# Tuning a minibinder against a phosphatase–NAD+ kinase fusion protein

The binder covers a mostly helical surface where hydrophobic side chains lie among glutamates and arginines. This surface belongs to the target, a DSP-PTPase phosphatase fused to NAD+ kinase domain-containing protein, of which the sequence below may be a single domain.

Target: MLRKLAAVFPMSQLLDAIAGVPNASEPIPGIVTGGQPTLEHLAALKRAGCKVVIDIREGMEPQPFKRPEAVVQAGLEYRHIPVGHGAVSDATFGRLVDAVRELAGRTPAFVYCSSANRVGGALLPYFMLEQGVEEEDAVAQALRVGLRSAELMEQALEYVRSRQGV

Starting 89-residue minibinder: MRERRRSERERRRISLTLRILQIVIRQLEREREEIRSMEDPAERRREAEAFLAMLLDLYQLVEQHYGPPVSPSLREEFERVIRLLERLL

A model of the two together, with the target as the first chain:
Amino acid sequence: MLRKLAAVFPMSQLLDAIAGVPNASEPIPGIVTGGQPTLEHLAALKRAGCKVVIDIREGMEPQPFKRPEAVVQAGLEYRHIPVGHGAVSDATFGRLVDAVRELAGRTPAFVYCSSANRVGGALLPYFMLEQGVEEEDAVAQALRVGLRSAELMEQALEYVRSRQGV
Amino acid sequence: MRERRRSERERRRISLTLRILQIVIRQLEREREEIRSMEDPAERRREAEAFLAMLLDLYQLVEQHYGPPVSPSLREEFERVIRLLERLL
Repeated sequence: MLRKLAAVFPMSQLLDAIAGVPNASEPIPGIVTGGQPTLEHLAALKRAGCKVVIDIREGMEPQPFKRPEAVVQAGLEYRHIPVGHGAVSDATFGRLVDAVRELAGRTPAFVYCSSANRVGGALLPYFMLEQGVEEEDAVAQALRVGLRSAELMEQALEYVRSRQGV
Repeated sequence: MRERRRSERERRRISLTLRILQIVIRQLEREREEIRSMEDPAERRREAEAFLAMLLDLYQLVEQHYGPPVSPSLREEFERVIRLLERLL
């Protein structure tokens, strides 16, 4: 009957592909975010046209699959930008902002941690520095992504201030 | 010298924490009807629980560093949003 249009509309198919991860969201067209995926989610992401998976969990955190192996075997590019639960360095925030800038509008991608809390913290500087979103609205967007740590939010906003010269 | 520098850093952190608390409160008040109208009860409950935890953490951080309760106006706003979220559990 009607052919599936997944290749024509990867954004809506990407979000469907991660249904069931914690805090599934598409805060930037073509960039989906969430918590820990399963092997089935990785396969669904590939079928939906995803190209890159950014894992921001630390190396010691257990996951239900081996990484990078499971991601690569699913046919996806694996990138690892580890973010801990302690202080996040300016360099780490910069790497996350740079990675999202590279991919946004160009390359379908999935960014994940355990619950999307750290992903929300990573995107807060992107919303403000790259999209020019005002602070209160950027916080609202980060909360919708999954940011729930007061300390991480403080660190992200301090990073933004340092880059804006305030 | 050392004591003064630590006091200034601590004051800046408390000020940022207080601003964040105020922003989150205002955001939740603006989105109250959207939260209430969420179709999936499990998702609504998860969001309410997560925001409750965040607000309580922020409030505790302000109280631990600042001492006496925040302004009566801010406390009233905080309590109002807490009640909103508790009704969603």

The binder's first helix runs past target residues including Glu136, Met153, Glu154 and Leu157, while its second meets Leu143, Arg148 and Ala150. All structures and effects on binding here are computed predictions, not measurements. Each design mutates the best one so far, called the incumbent, and is compared with it.

## 1. Arg13→Lys

Binder Arg13, in the first helix, forms a salt bridge with target Glu154. Is predicted binding lost with Arg13→Lys?

Result: No, it is about the same, and the starting design stays. Lysine only grazes Glu154, suggesting that this bridge contributes little.

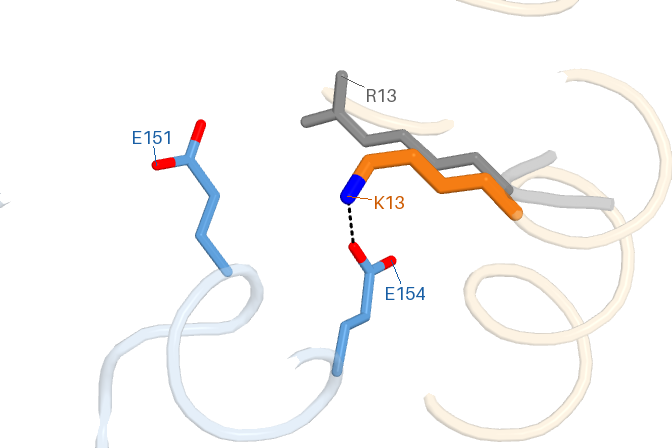
Arg13→Lys beside target Glu151 and Glu154, with the old side chain gray, the new one orange and target residues blue. In every panel, a dashed line is a polar contact in that particular model; some don't hold up in repeat predictions, and the text doesn't count them.

## 2. Thr17→Leu

Binder Thr17, in the first helix, hydrogen-bonds to target Glu154. Is Thr17→Leu bad news for binding?

Result: No, good news: predicted binding rises sharply, and this becomes the incumbent. Leucine rests against Glu154, and binder Arg12 now meets target Arg161 despite their like charges. Covering the glutamate's nonpolar stem may be worth more than an exposed hydrogen bond.

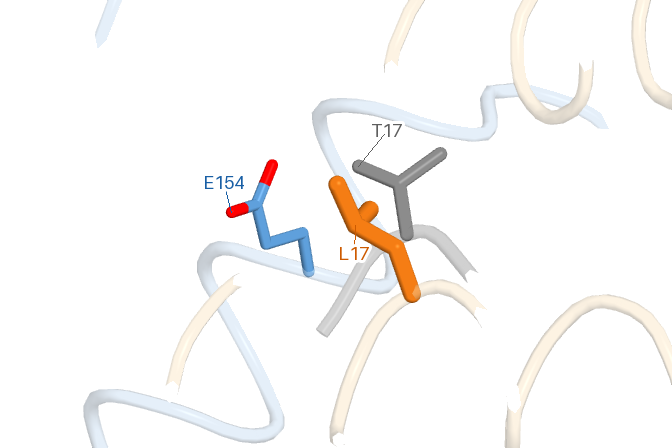
Thr17→Leu beside target Glu154.

## 3. Leu17→Phe + Glu31→Asp

In the binder's first helix, Leu17 lies against target Glu154, and Glu31 now only brushes target Arg144. How does Leu17→Phe + Glu31→Asp fare against the incumbent?

Result: It is predicted to fare far worse. The binder sits differently, with Phe17 skimming target Arg148 and Ala150 and Asp31 forming a salt bridge to target Arg3. The ring may be too bulky, but either mutation could be responsible.

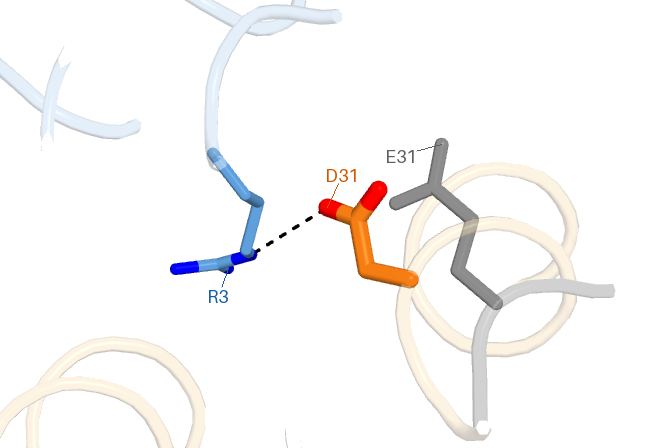
Glu31→Asp near target Arg3, with the old binder laid onto the new pose.

## 4. Ile20→Ala + Met54→Leu

Binder Ile20, in the first helix, contacts target Met153, Glu154 and Leu157. Binder Met54, in the second, contacts target Leu143, Arg148 and Met153. Evaluate Ile20→Ala + Met54→Leu: better binder, worse binder, or equivalent?

Result: Roughly equivalent as modelled, so the incumbent stays. In a different pose, both new residues meet target Leu143, and Leu54 also reaches target Arg144. These contacts may offset those lost.

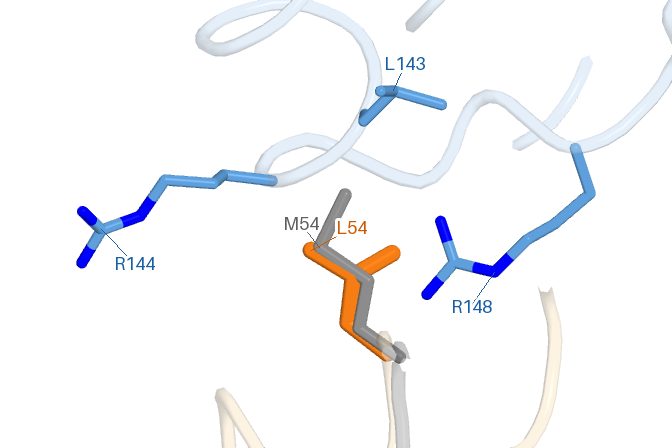
Met54→Leu near target Leu143, Arg144 and Arg148, with the old binder laid onto the new pose.

## 5. Leu17→Gln + Ile23→Leu

Along the binder's first helix, Leu17 touches target Glu154, and Ile23 touches target Glu136 and Val139. Is binding lost with Leu17→Gln + Ile23→Leu?

Result: Yes, predicted binding declines steeply. The binder cannot be placed reliably, so its new contacts are unknown. Losing the nonpolar Leu17 is a plausible cause, though the two mutations are not separated.

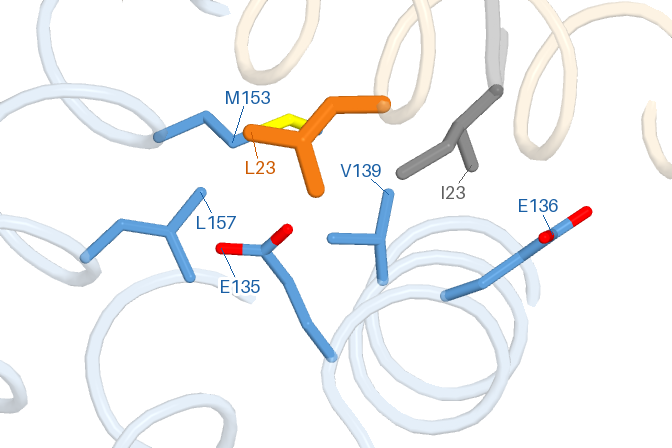
Ile23→Leu near target Glu136, Val139 and Met153, with the variant laid onto the earlier pose.

## 6. Leu61→Asn

Binder Leu61, in the second helix, makes only glancing contact with target Glu151. Is Leu61→Asn bad news for binding?

Result: Yes, predicted binding suffers badly. Asn61 finds no lasting partner on the target, and the binder shifts. Its Leu17 and Ile20 reach target Ala150, while its Arg12 leaves target Arg161. Leucine may help hold the binder's helices together, a job that suits polar asparagine poorly.

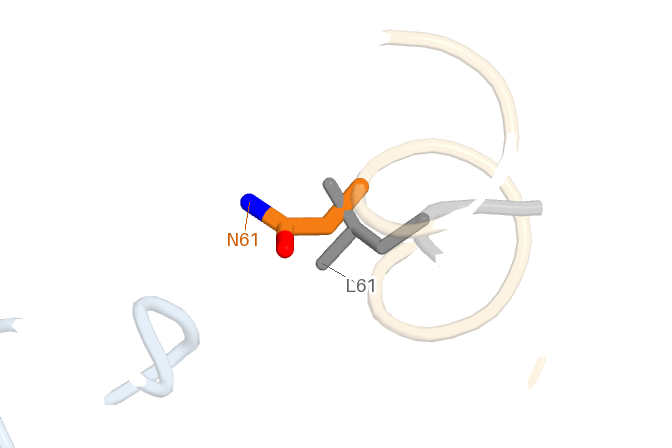
Leu61→Asn, with the old binder laid onto the new pose and no target residue near enough to draw.

## 7. Ala53→Gly + Met54→Leu

In the binder's second helix, Ala53 has no consistent target contact, while Met54 meets target Leu143, Arg148 and Met153. How does Ala53→Gly + Met54→Leu compare with the incumbent?

Result: It is predicted to fare better, and both mutations join Leu17 in the new incumbent. Gly53 stays clear of the target, while Leu54 nestles against target Arg148, Ala150 and Met153. Branched leucine may fit this spot more snugly, but neither mutation can take sole credit.

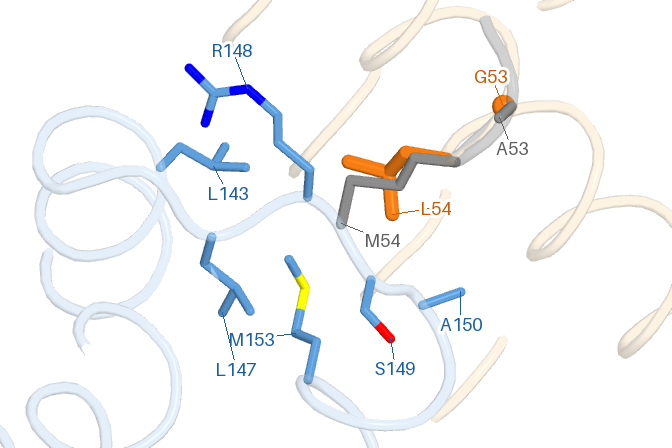
Ala53→Gly + Met54→Leu near target Leu143, Arg148, Ala150 and Met153.

## 8. Leu58→Gln

Binder Leu58, in the second helix, covers target Ala150. Evaluate Leu58→Gln: better binder, worse binder, or equivalent?

Result: A far worse binder, by prediction. The pose changes, leaving Gln58 in faint contact with target Leu143 and Arg148. A polar amide is probably a poor partner for alanine's methyl group.

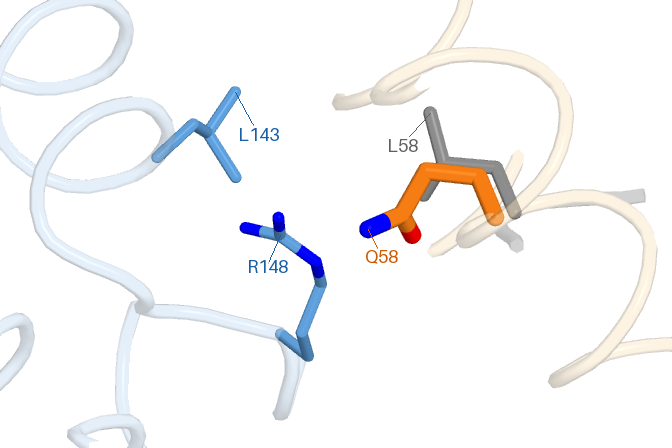
Leu58→Gln near target Leu143 and Arg148, with the old binder laid onto the new pose.

## 9. Leu54→Ala

Binder Leu54 sits among target Arg148, Ala150 and Met153. Is binding lost with Leu54→Ala?

Result: Yes, computed binding falls a long way. Alanine keeps only the Arg148 contact, and new packing elsewhere, including binder Leu61 against target Ala150 and Glu151, does not compensate. A methyl group seems too short to fill this hydrophobic space.

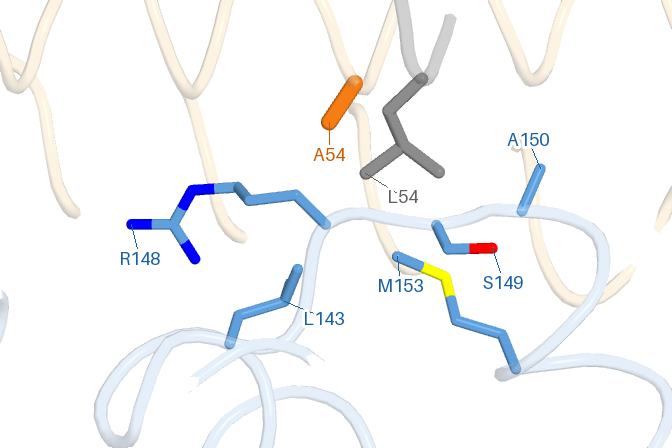
Leu54→Ala near target Leu143, Arg148, Ala150 and Met153.

## 10. Glu31→Ala

In this incumbent, binder Glu31 forms a salt bridge with target Arg144. Is Glu31→Ala bad news for binding?

Result: Yes, modelled binding suffers greatly. Ala31 has no stable contact with the target, and the binder docks differently. A polar side chain here may help set its orientation.

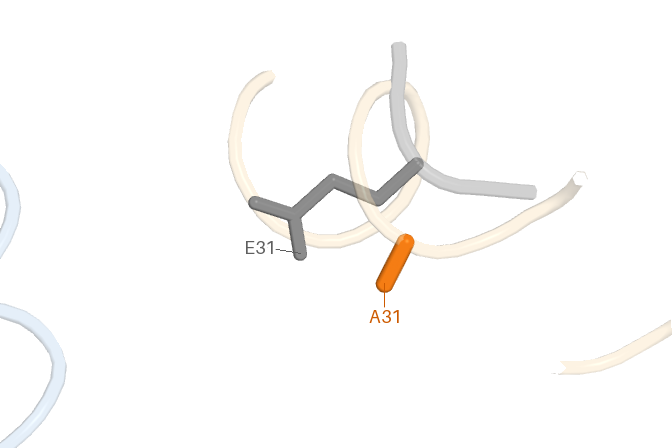
Glu31→Ala, with the old binder laid onto the new pose and no target residue within drawing range.

## 11. Leu54→Pro

Binder Leu54 reaches from the second helix to target Arg148, Ala150 and Met153. How does Leu54→Pro fare relative to the incumbent?

Result: It is predicted to fare worse. Like alanine, proline retains only Arg148, and binder Ala50 also loses its contact with that arginine. Lost packing is a likely cause, but the contacts do not explain why helix-disrupting proline costs less than alanine.

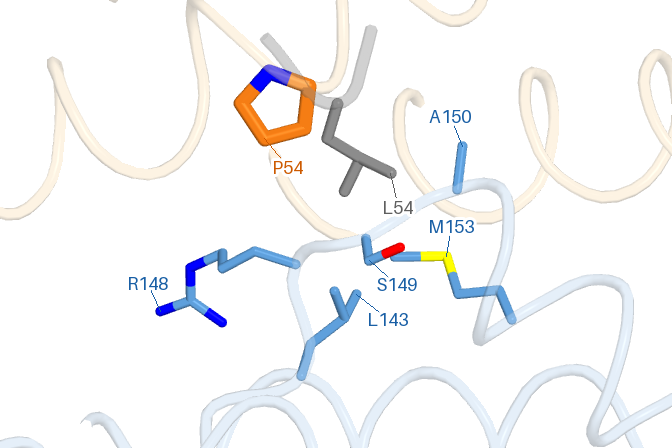
Leu54→Pro near target Leu143, Arg148, Ala150 and Met153.

## 12. Arg19→Gln + Glu31→Asn

Binder Arg19 and Glu31, both in the first helix, form salt bridges with target Glu135 and Arg144, respectively. Evaluate Arg19→Gln + Glu31→Asn: better, worse, or equivalent?

Result: About equivalent in predicted binding, so neither mutation is kept. Gln19 hydrogen-bonds to target Arg161, which now touches binder Leu16 instead of binder Arg12. Asn31 has no persistent target partner. The new contacts may compensate, or the broken bridge may not fully explain design 10.

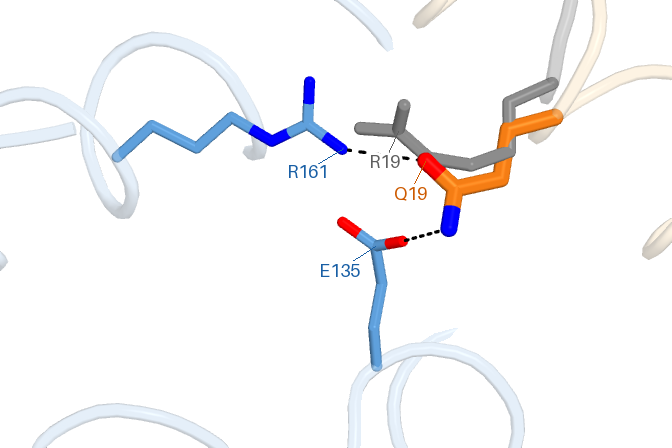
Arg19→Gln near target Glu135 and Arg161.

## 13. Leu17→Tyr

Binder Leu17 leans on target Glu154. Is binding lost with Leu17→Tyr?

Result: Yes, predicted binding declines. Tyrosine both touches and hydrogen-bonds to Glu154, but binder Arg13 loses its packing there, and binder Val24 parts from target Met153. The large ring may keep its neighbors from settling closely.

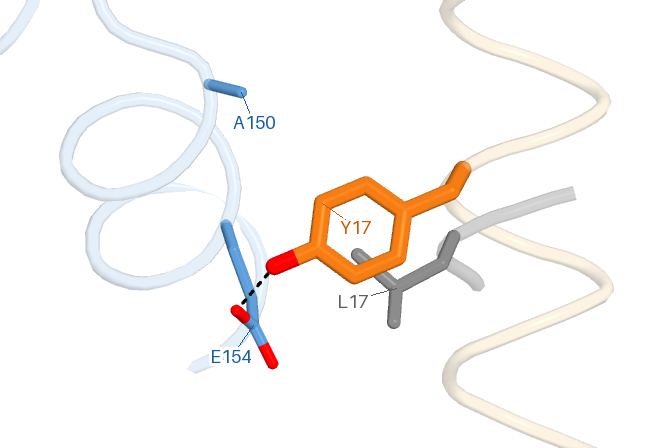
Leu17→Tyr beside target Ala150 and Glu154.

## 14. Gln27→Tyr

Binder Gln27, in the first helix, lies against target Ala140 and Leu143. Is Gln27→Tyr bad news for binding?

Result: No, good news: predicted binding rises, and this design becomes the incumbent. Tyrosine keeps those contacts and adds target Arg144. Elsewhere, target Arg161 leaves binder Arg12 to lie against binder Leu16 and near the like-charged binder Arg19. The broad ring probably covers the nonpolar patch and the stem of Arg144 better than glutamine does.

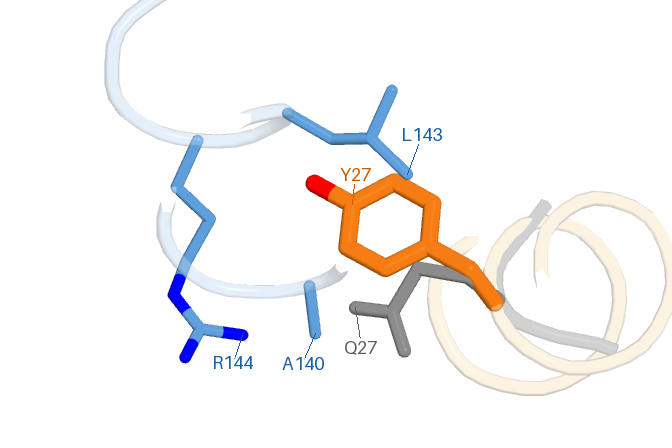
Gln27→Tyr beside target Ala140, Leu143 and Arg144.

## 15. Leu16→Phe + Ala50→Arg

Binder Leu16, in the first helix, contacts target Leu157 and Arg161, while binder Ala50, in the second, contacts target Arg148. How does Leu16→Phe + Ala50→Arg fare against the incumbent?

Result: It fares worse in the prediction. Phe16 meets target Glu154 and Leu157, while binder Leu17 and Ile20 lose touch with Glu154. Arg50 lies against Arg148. Crowding by the ring or repulsion between the arginines could be responsible.

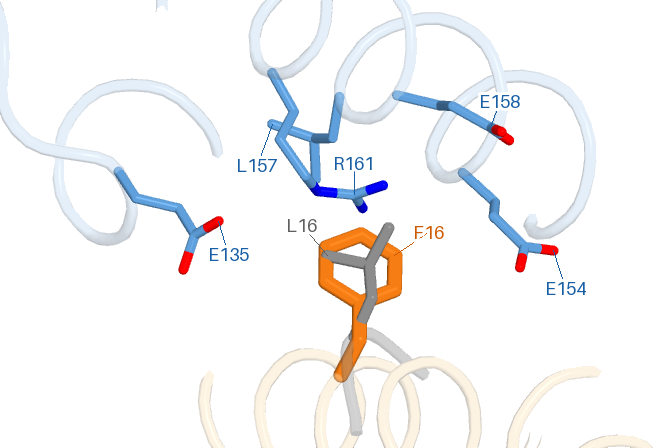
Leu16→Phe near target Glu154, Leu157, Glu158 and Arg161.

## 16. Ile20→Ala

Binder Ile20 presses against target Met153, Glu154 and Leu157. Evaluate Ile20→Ala on its own: better binder, worse binder, or equivalent?

Result: Roughly equivalent as computed, and the incumbent stays. Alanine just skims Met153 and Leu157, while binder Leu16 gains contact with target Glu154 and binder Ile23 with target Glu135. These neighbors may make up for the missing bulk.

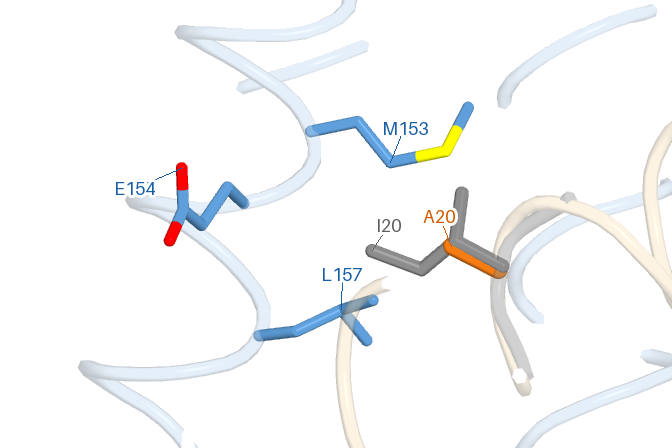
Ile20→Ala beside target Met153, Glu154 and Leu157.

## What this target wants from a binder

The best overall is design 14, which carries Thr17→Leu + Gln27→Tyr + Ala53→Gly + Met54→Leu. It is predicted to bind far better than the start, with a confidently modelled interface.

Final sequence: MRERRRSERERRRISLLLRILQIVIRYLEREREEIRSMEDPAERRREAEAFLGLLLDLYQLVEQHYGPPVSPSLREEFERVIRLLERLL

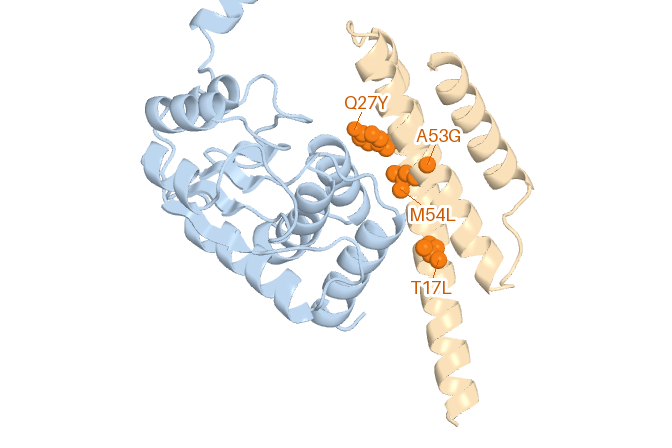
The final complex, with the target pale blue, the binder pale orange and side chains that differ from the start as orange spheres.

The predictions favor well-fitted nonpolar packing from both binder helices. In the first, that means leucine at 17 against target Glu154 and tyrosine at 27 across target Ala140, Leu143 and Arg144. In the second, it means leucine at 54, introduced together with Gly53, among target Arg148, Ala150 and Met153, and leucine at 58 over Ala150. They also favor keeping binder Leu61 and a polar residue at 31, although neither has a firm target contact in the final complex. Lysine at 13 and alanine at 20 are tolerated.

The predictions argue against tyrosine at binder position 17, alanine at 31, alanine or proline at 54, and polar amides at 58 or 61. Phenylalanine at 16 or 17, glutamine at 17 and arginine at 50 are also suspect, though each appears only alongside another mutation.